# Fitting a nanobody to the helices of DnaJ

A protein surface that mixes acidic side chains with hydrophobic ones poses an awkward problem. A binder gains by covering the hydrophobic groups, but in doing so it risks stripping water from the charges beside them. The largely helical site considered here, on the molecular chaperone DnaJ from Verrucomicrobiota, was such a surface, with glutamates and histidines lying among leucines.

Target sequence: MRSEIFRERVAKDPHNTLFRYSLGQALFDEKAYADAQEHLELCVNSRDDWMMPRILLGKVLLETGDTAAAKPILEDALQLAVVQHHDDPAAELRSILEDLN

The starting binder was a nanobody (VHH) of 118 residues: EVQLVESGGRLVRTGGSLRLSCAASGSSISTYNMGWFRQAPGKEREVVALIGKSGDITWHADFVKGRFTISRDNAKNTVYLQMNSLKPEDTAVYYCAALNIGLRKKYWGQGTQVTVSS

Structure prediction before any mutation:
Amino acid sequence: MRSEIFRERVAKDPHNTLFRYSLGQALFDEKAYADAQEHLELCVNSRDDWMMPRILLGKVLLETGDTAAAKPILEDALQLAVVQHHDDPAAELRSILEDLN
Amino acid sequence: EVQLVESGGRLVRTGGSLRLSCAASGSSISTYNMGWFRQAPGKEREVVALIGKSGDITWHADFVKGRFTISRDNAKNTVYLQMNSLKPEDTAVYYCAALNIGLRKKYWGQGTQVTVSS
């Protein structure tokens, strides 16, 4: 599985947040949401300005039914998408957040 | 509401070691991801190390690669930062933080000064 590749890379270079994000993404794609959440939380807390792990963590929390925790994280991701000029992610996030109302 | 008090910061020589402690009260840290951050004069606060709720998953910033180790003891409601092979560049105020997922705010201690001399 793709997550096994990135798990080995993270073990070999635990400082590398790109490898940890890739692990989180692989786990999300494999529907291993609890594991994905752990790694994505570290990514989110490692940098205040990193949009992608916030989007993915929000989606993980929606998939596990924790809408209350997901919403503020997705709102933070939307703010980053707007400030960083990521138009397609911003449109997607607006749609997701509108559906949670 | 969790309250955090850091301790252990002092003057040490280059190459020395230091252990910082972060004592928590008001709430158990078992429900928080925890972190150590630092702020040098004239610089923005930066993350040094992070540790998950159980202590099984840790992350350390590249600039402390192999020199610092975060740990936690939930029974003692305490988080630690073991700092080895200290360099003058490590001189900063070190802050402990409690990180609650779903909140946009971090809970901070008041900081402890670490000064590394040549």
């Amino acid at each position: 599985m793709r997550s096994e590749i990135f798990r080995e890379r993270v073990a070999k270079d635990p400082h590398n947040t790109l490898f940890r994000y890739s692990l989180g993404q692989a786990l999300f794609d494999e529907k291993a949401y609890a594991d994905a959440q752990e790694h994505l939380e570290l990514c989110v807390n490692s940098r205040d300005d990193w949009m992608m792990p916030r989007i993915l963590l929000g989606k993980v929390l929606l998939e596990t039914g924790d809408t209350a925790a997901a919403k503020p994280i997705l709102e933070d991701a939307l703010q980053l998408a707007v400030v960083q000029h990521h138009d397609d992610p911003a449109a997607e996030l607006r749609s997701i957040l509108e559906d949670l109302n | 509401e969790v309250q955090l008090v850091e301790s252990g910061g002092r003057l040490v020589r280059t190459g020395g070691s230091l252990r910082l402690s972060c004592a928590a009260s008001g709430s158990s840290i078992s429900t928080y991801n925890m972190g150590w951050f630092r702020q040098a004069p004239g610089k923005e606060r930066e993350v040094v190390a992070l540790i998950g709720k159980s202590g099984d998953i840790t992350w350390h910033a590249d600039f402390v690669k192999g020199r610092f180790t975060i740990s936690r003891d939930n029974a003692k409601n305490t988080v630690y930062l073991q700092m080895n092979s200290l360099k003058p560049e490590d001189t900063a105020v070190y802050y402990c933080a409690a990180l609650n997922i779903g909140l946009r705010k971090k809970y901070w201690g008041q900081g402890t000064q670490v000064t590394v001399s040549s």

None of these binders was made or tested, and all structures and binding effects were computed. Residues are numbered sequentially along each chain, without an antibody numbering scheme.

In the starting model, the binder's second loop, CDR2, laid Leu50, Ile57 and Trp59 around target Leu42. From CDR1, Asn33 hydrogen-bonded to target Glu41, while in CDR3, Ile101 rested against target Glu41, Leu57 and Ile73, and Arg104 formed a salt bridge with target Asp76. At each step a script edited the baseline, meaning the best design so far.

1. For the variant carrying Leu99Trp and Lys106Arg, binding was expected to be far weaker than the baseline's. In CDR3, Leu99 had rested against target Asn45, and Lys106 had only grazed target Asp48. The variant could not be placed reliably on the target. The bulky indole may have been too large for the space at Asn45, but the two edits were not separated, and both were dropped.

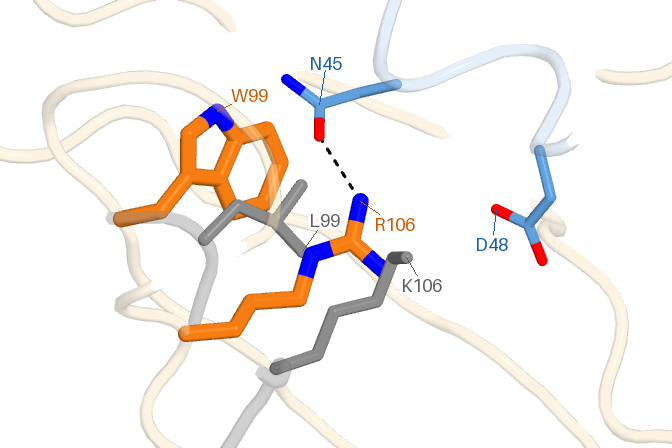
Leu99Trp and Lys106Arg near target Asn45 and Asp48, with old side chains in gray, new ones in orange and target residues in blue. These views use one predicted model apiece and draw its polar contacts as dashes; the text follows the consensus of the predictions, so the two can differ.

2. After Leu50Ile, the binder showed a loss in predicted affinity. Both side chains met target Leu42, Asn45 and Ser46, so the contacts alone did not explain the result. Isoleucine branches closer to the backbone and may have fitted the same surface less comfortably. Leu50 stayed.

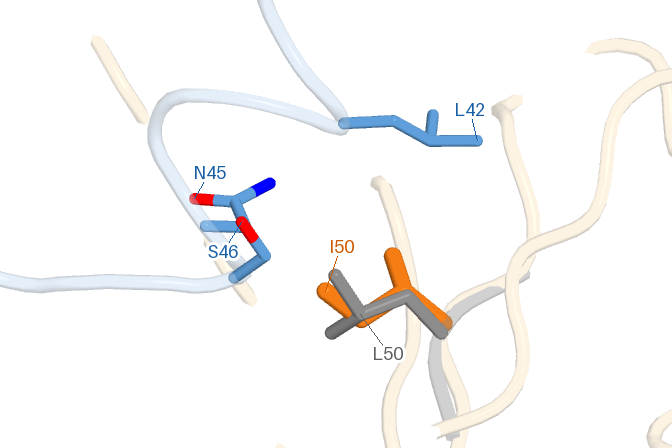
Leu50Ile beside target Leu42, Asn45 and Ser46.

3. The Ile57Phe variant looked, in the prediction, like a much worse binder than the baseline. Ile57 had nestled against target Glu38, His39 and Leu42, whereas with phenylalanine no dependable binding arrangement emerged. A rigid aromatic ring probably needed more room than this spot offered, and the edit was discarded.

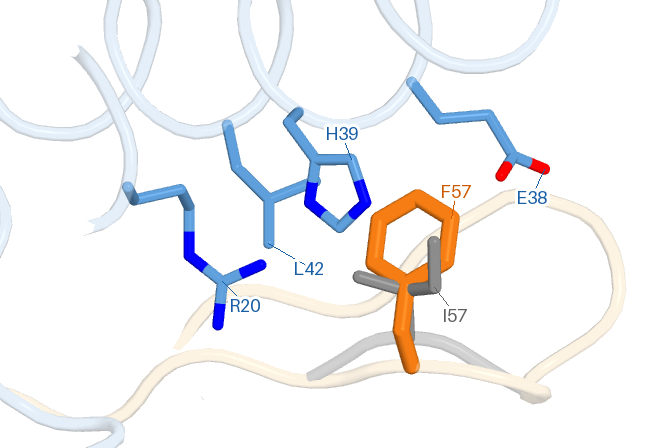
Ile57Phe, laid onto the earlier design's pose, with target Arg20, Glu38, His39 and Leu42.

4. For Lys105Ala, binding was expected to be much weaker. This CDR3 lysine had made no lasting contact with the target, yet without it the binder's placement became uncertain. The contacts gave no explanation, although an effect on the loop's own shape was possible. Lys105 was retained.

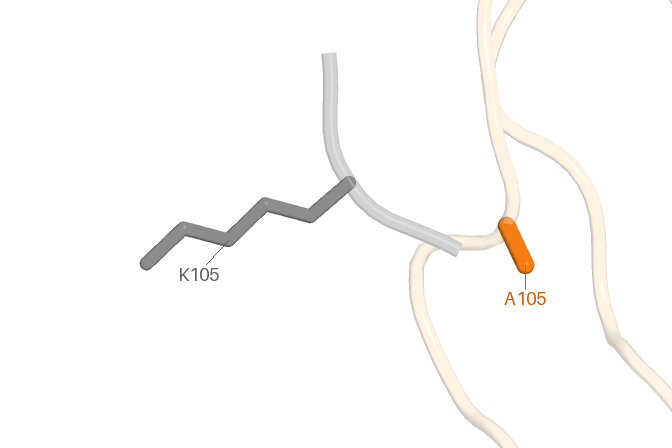
Lys105Ala, laid onto the earlier design's pose, with no target residue close enough to be drawn.

5. After Trp59Val, predicted affinity was about level with the baseline's. Trp59 had hydrogen-bonded to the backbone of target His15 and lain against that residue, Thr17, Leu42 and Ser46. Valine, whose side chain cannot donate a hydrogen bond, touched target Arg20 and Leu42. Meanwhile, binder Asn33 gained contact with target Leu42 and a hydrogen bond to target Asn45, and binder Lys53 formed a salt bridge with target Glu41. These gains may have offset the missing ring, but the baseline kept Trp59.

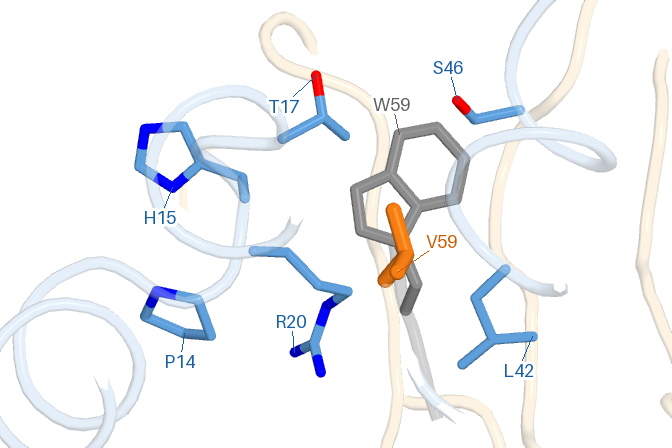
Trp59Val among target Pro14, His15, Thr17, Arg20, Leu42 and Ser46.

6. The Ile57Arg variant was modelled as a far poorer binder. The isoleucine's packing against target Glu38, His39 and Leu42 gave way to a complex with no trustworthy geometry. Although Glu38 offered an opposite charge, a long, strongly hydrated side chain was probably a poor substitute for a compact hydrophobic one. Ile57 stayed.

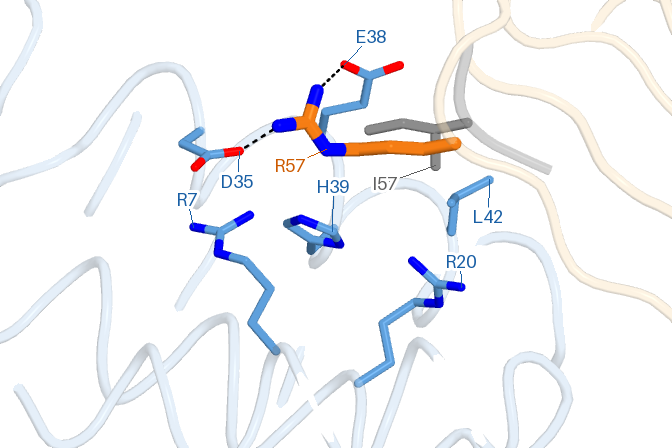
Ile57Arg with target Arg7, Arg20, Asp35, Glu38, His39 and Leu42.

7. For Gly102Asp with Lys106Arg, binding was expected to be stronger than the baseline's. Gly102 had only skimmed target Ala69, Pro72 and Ile73, while aspartate settled against Pro72. Arg106 exchanged the lysine's faint touch on target Asp48 for a hydrogen bond to target Asn45, a role suited to its guanidinium group. Binder Arg104 stopped packing against target Asp76. Either edit could have supplied the gain, and both entered the baseline. Arg106 being tolerated here also cast suspicion on Trp99 in step 1.

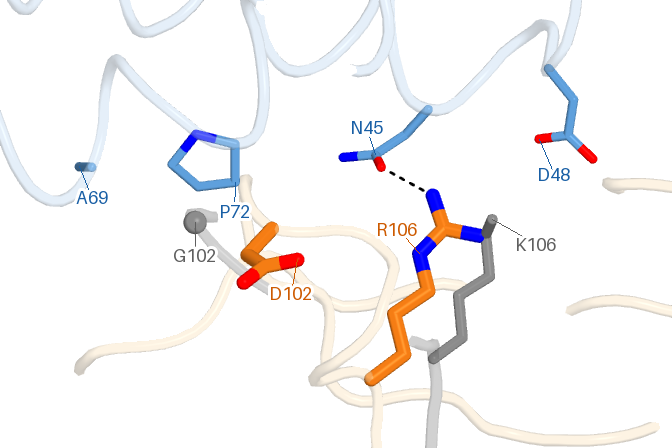
Gly102Asp and Lys106Arg with target Asn45, Asp48, Ala69 and Pro72.

8. After Ile57Val, the binder showed roughly unchanged computed affinity. Valine, shorter by one carbon, still met target Glu38 and His39 but no longer reached Leu42. That contact was apparently dispensable when the side chain remained small, branched and nonpolar. The edit was not carried forward.

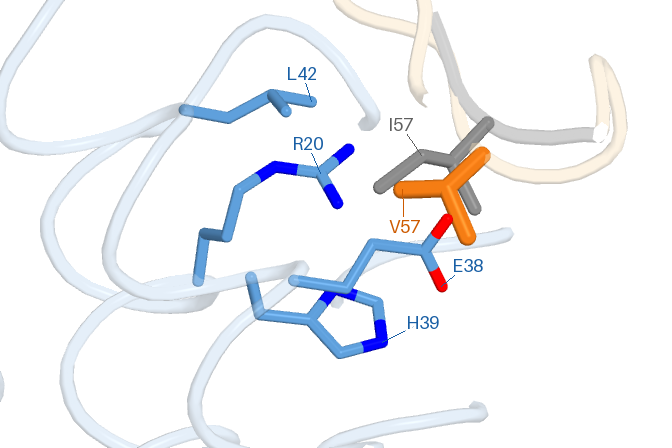
Ile57Val beside target Arg20, Glu38, His39 and Leu42.

9. The Lys53Arg variant looked like a better binder in the prediction. In the baseline, this CDR2 lysine had no consistent partner, whereas arginine formed a salt bridge with target Glu41. Its longer reach and flat, charged head plausibly made the carboxylate easier to hold. Arg53 joined the baseline.

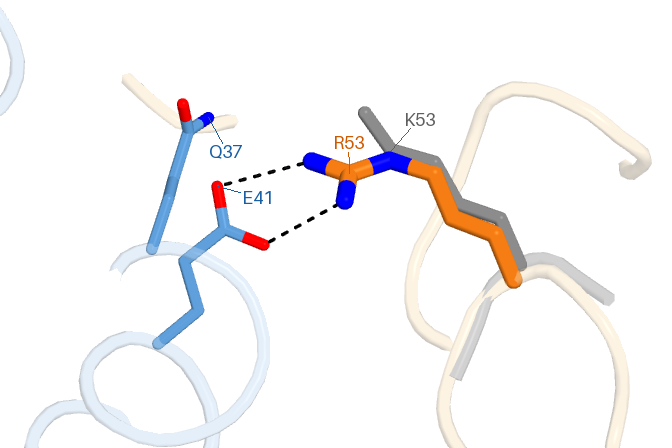
Lys53Arg with target Gln37 and Glu41.

10. For Arg53Asp with Arg104Lys, expected binding fell far below the baseline's. Arg53 had paired with target Glu41, while Arg104 at this stage only brushed target Pro72 and Glu75. The variant had no well-defined position on the target. Replacing a salt bridge with two facing negative charges was a likely cause, though a contribution from Lys104 could not be excluded. Neither edit was kept.

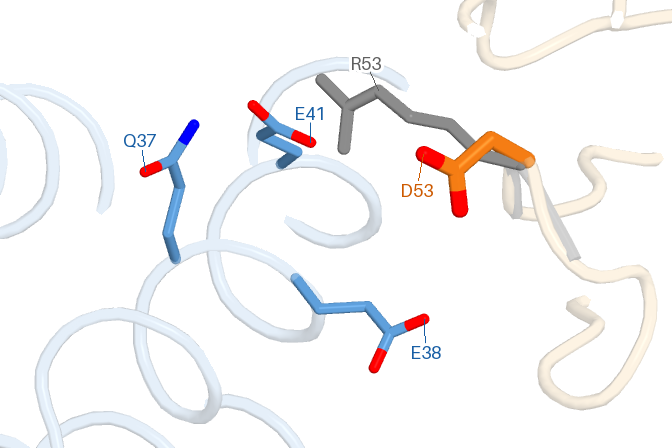
Arg53Asp, laid onto the earlier design's pose, with target Gln37, Glu38 and Glu41.

11. After Ser54Ala and Leu103Ile, the binder showed a gain in predicted affinity. The edited residues' own contacts did not account for it. Ser54 had lightly touched target Glu38, and alanine found no regular partner; Leu103 had leaned on target Val44, and isoleucine merely grazed target Asp76. Elsewhere, however, binder Arg53 added a salt bridge to target Glu38. In the binder's framework, Asp62 packed against and hydrogen-bonded to target His15, while binder His60 lost its backbone hydrogen bond there. The benefit may therefore have been indirect, and both edits passed into the baseline.

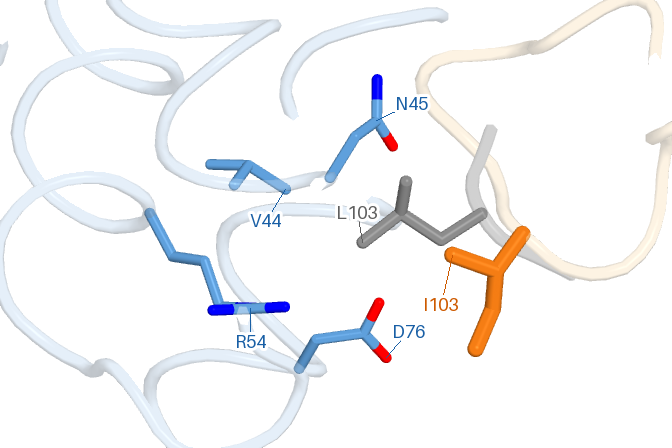
Leu103Ile with target Val44, Asn45, Arg54 and Asp76.

12. The variant with Ile57Lys and Leu99Arg was predicted to be a much worse binder. Ile57 had covered target Glu38, His39 and Leu42, and Leu99 had met target Asn45. With both replaced, no reliable complex emerged. Each edit put a long, charged side chain at a nonpolar packing position, probably at a cost in fit or hydration, but their effects could not be separated. Both were dropped.

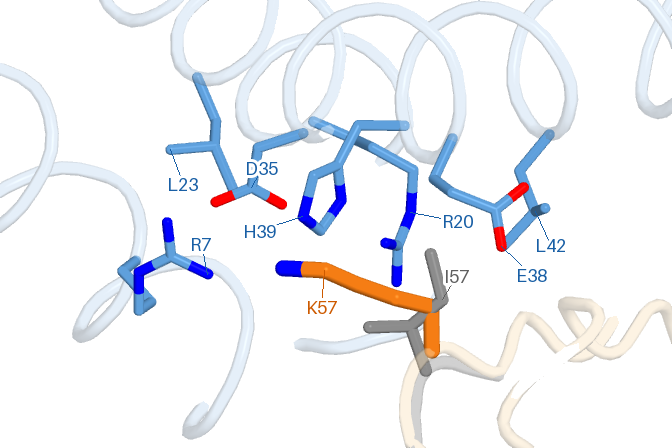
Ile57Lys, laid onto the earlier design's pose, with target residues including Arg20, Glu38, His39 and Leu42.

13. For Arg53Lys, binding was expected to be weaker than the baseline's. Arginine had formed salt bridges with target Glu38 and Glu41, plus a backbone hydrogen bond to Glu38, and lysine sustained none of these. Binder Ile101 and Asp102 also lost their respective contacts with target Leu61 and Pro72, and binder Asp56 came close to the like charge of target Glu38. As in step 9, positive charge alone seemed insufficient, and Arg53 stayed.

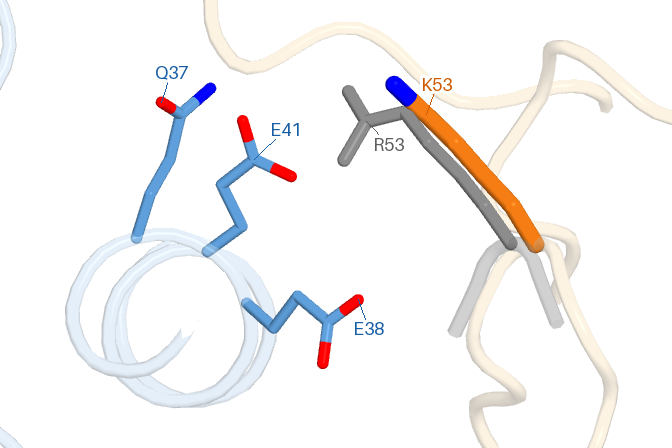
Arg53Lys with target Gln37, Glu38 and Glu41.

14. After Trp59Val and Leu99Ile, the binder showed a large loss in modelled affinity. Val59 touched target Thr17 and Leu42 but gave up the tryptophan's hold on target His15 and Ser46. Ile99 met target Asn45, as leucine had. Binder Asp62 let go of target His15, binder Ile101 left target Ile73, and binder Asp56 approached the negative charge of target Glu38. New packing by binder Asn33 on target Leu42 and binder Arg53 on target Glu38 apparently did not compensate. Since Trp59Val had been neutral in step 5, the cause could have been Ile99, the combination or the changed baseline. Neither edit was adopted.

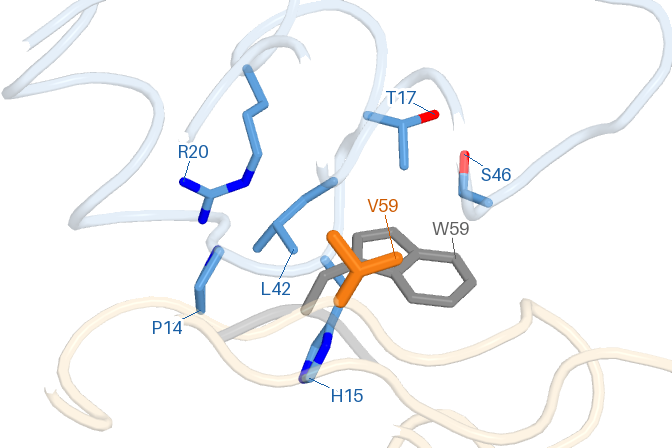
Trp59Val with target Pro14, His15, Thr17, Arg20, Leu42 and Ser46.

15. The Leu50Ser variant looked far worse than the baseline in predicted binding. Leucine had sat against target Leu42, Asn45 and Ser46, and with serine the binder could not be positioned with confidence. A small polar side chain presumably left that space unfilled. Together with step 2, this suggested that both hydrophobic bulk and shape mattered, and Leu50 remained.

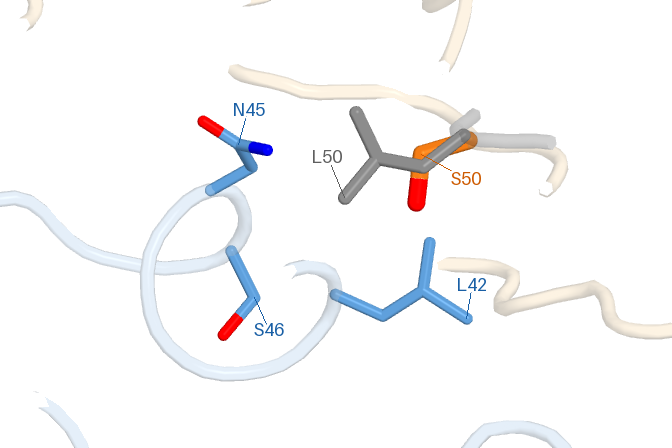
Leu50Ser beside target Leu42, Asn45 and Ser46.

16. For Gly52Asp, binding was expected to be much weaker. This CDR2 glycine had made only glancing contact with target Glu38 and Leu42, whereas aspartate put a carboxylate next to that of Glu38. Binder Asp102 also lost target Pro72 and drew near the like charge of target Asp76, while binder Ile101 lost target Leu61. Repulsion or crowding at position 52 may have shifted the wider interface, and the edit was rejected.

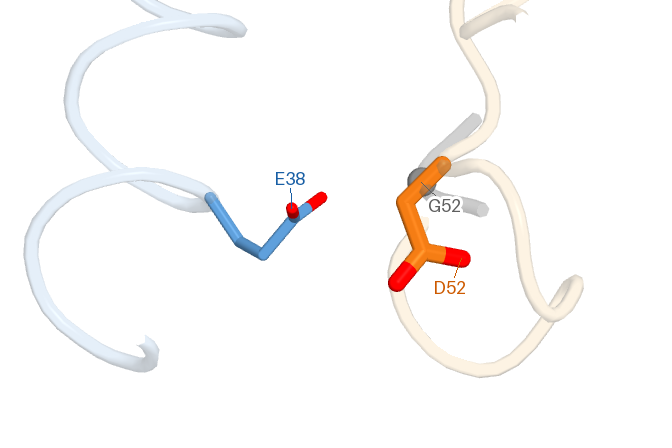
Gly52Asp next to target Glu38.

The best design was the baseline set in step 11, carrying Lys53Arg, Ser54Ala, Gly102Asp, Leu103Ile and Lys106Arg. It was predicted to bind far better than the starting nanobody, and its interface was modelled with confidence.

Final sequence: EVQLVESGGRLVRTGGSLRLSCAASGSSISTYNMGWFRQAPGKEREVVALIGRAGDITWHADFVKGRFTISRDNAKNTVYLQMNSLKPEDTAVYYCAALNIDIRKRYWGQGTQVTVSS

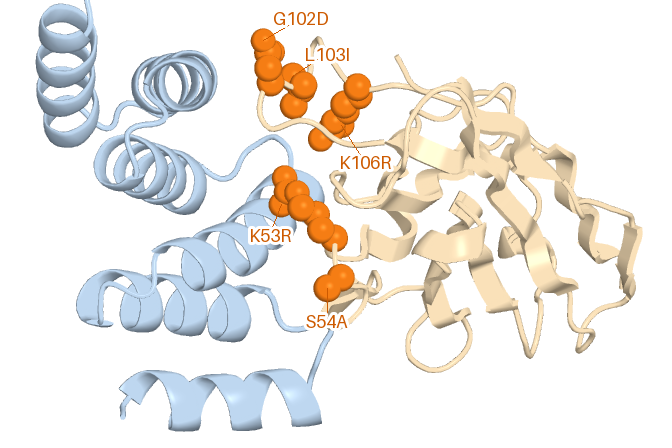
The whole final complex, with the target in pale blue, the binder in pale orange and the side chains that differ from the start as orange spheres.

Against this target, the predictions favored closely fitted hydrophobic side chains together with a well-placed positive charge. In CDR2, that meant leucine at 50 against target Leu42, Asn45 and Ser46, isoleucine or valine at 57 against target Glu38 and His39, and arginine at 53 to pair with target Glu38 and Glu41. Binder Trp59, Asp62 and Lys65 gathered around target His15, although valine could replace the tryptophan in the starting design. Binder Asn33 and the backbone contact at Thr58 supplied hydrogen bonds to the target's glutamates and Arg20, respectively.

In CDR3, the favored design set Leu99 and the hydrogen-bonding Arg106 against target Asn45, and hydrophobic Ile101 against target Leu57, Leu61 and Ile73. Its Asp102 rested on target Pro72, and its Arg104 paired with target Asp76. Binder Asp102 and Arg106 improved the prediction only as a pair, as did Ala54 and Ile103, so their individual worth remained unknown.

The predictions argued against aspartate at binder position 52, and probably at 53, where it would face the target's glutamates. They also disfavored aromatic or long, charged side chains at 57, a smaller or differently branched residue at 50, and alanine in place of Lys105. Every replacement of Leu99 accompanied a large predicted loss, though always alongside another edit, which left leucine as the cautious choice there.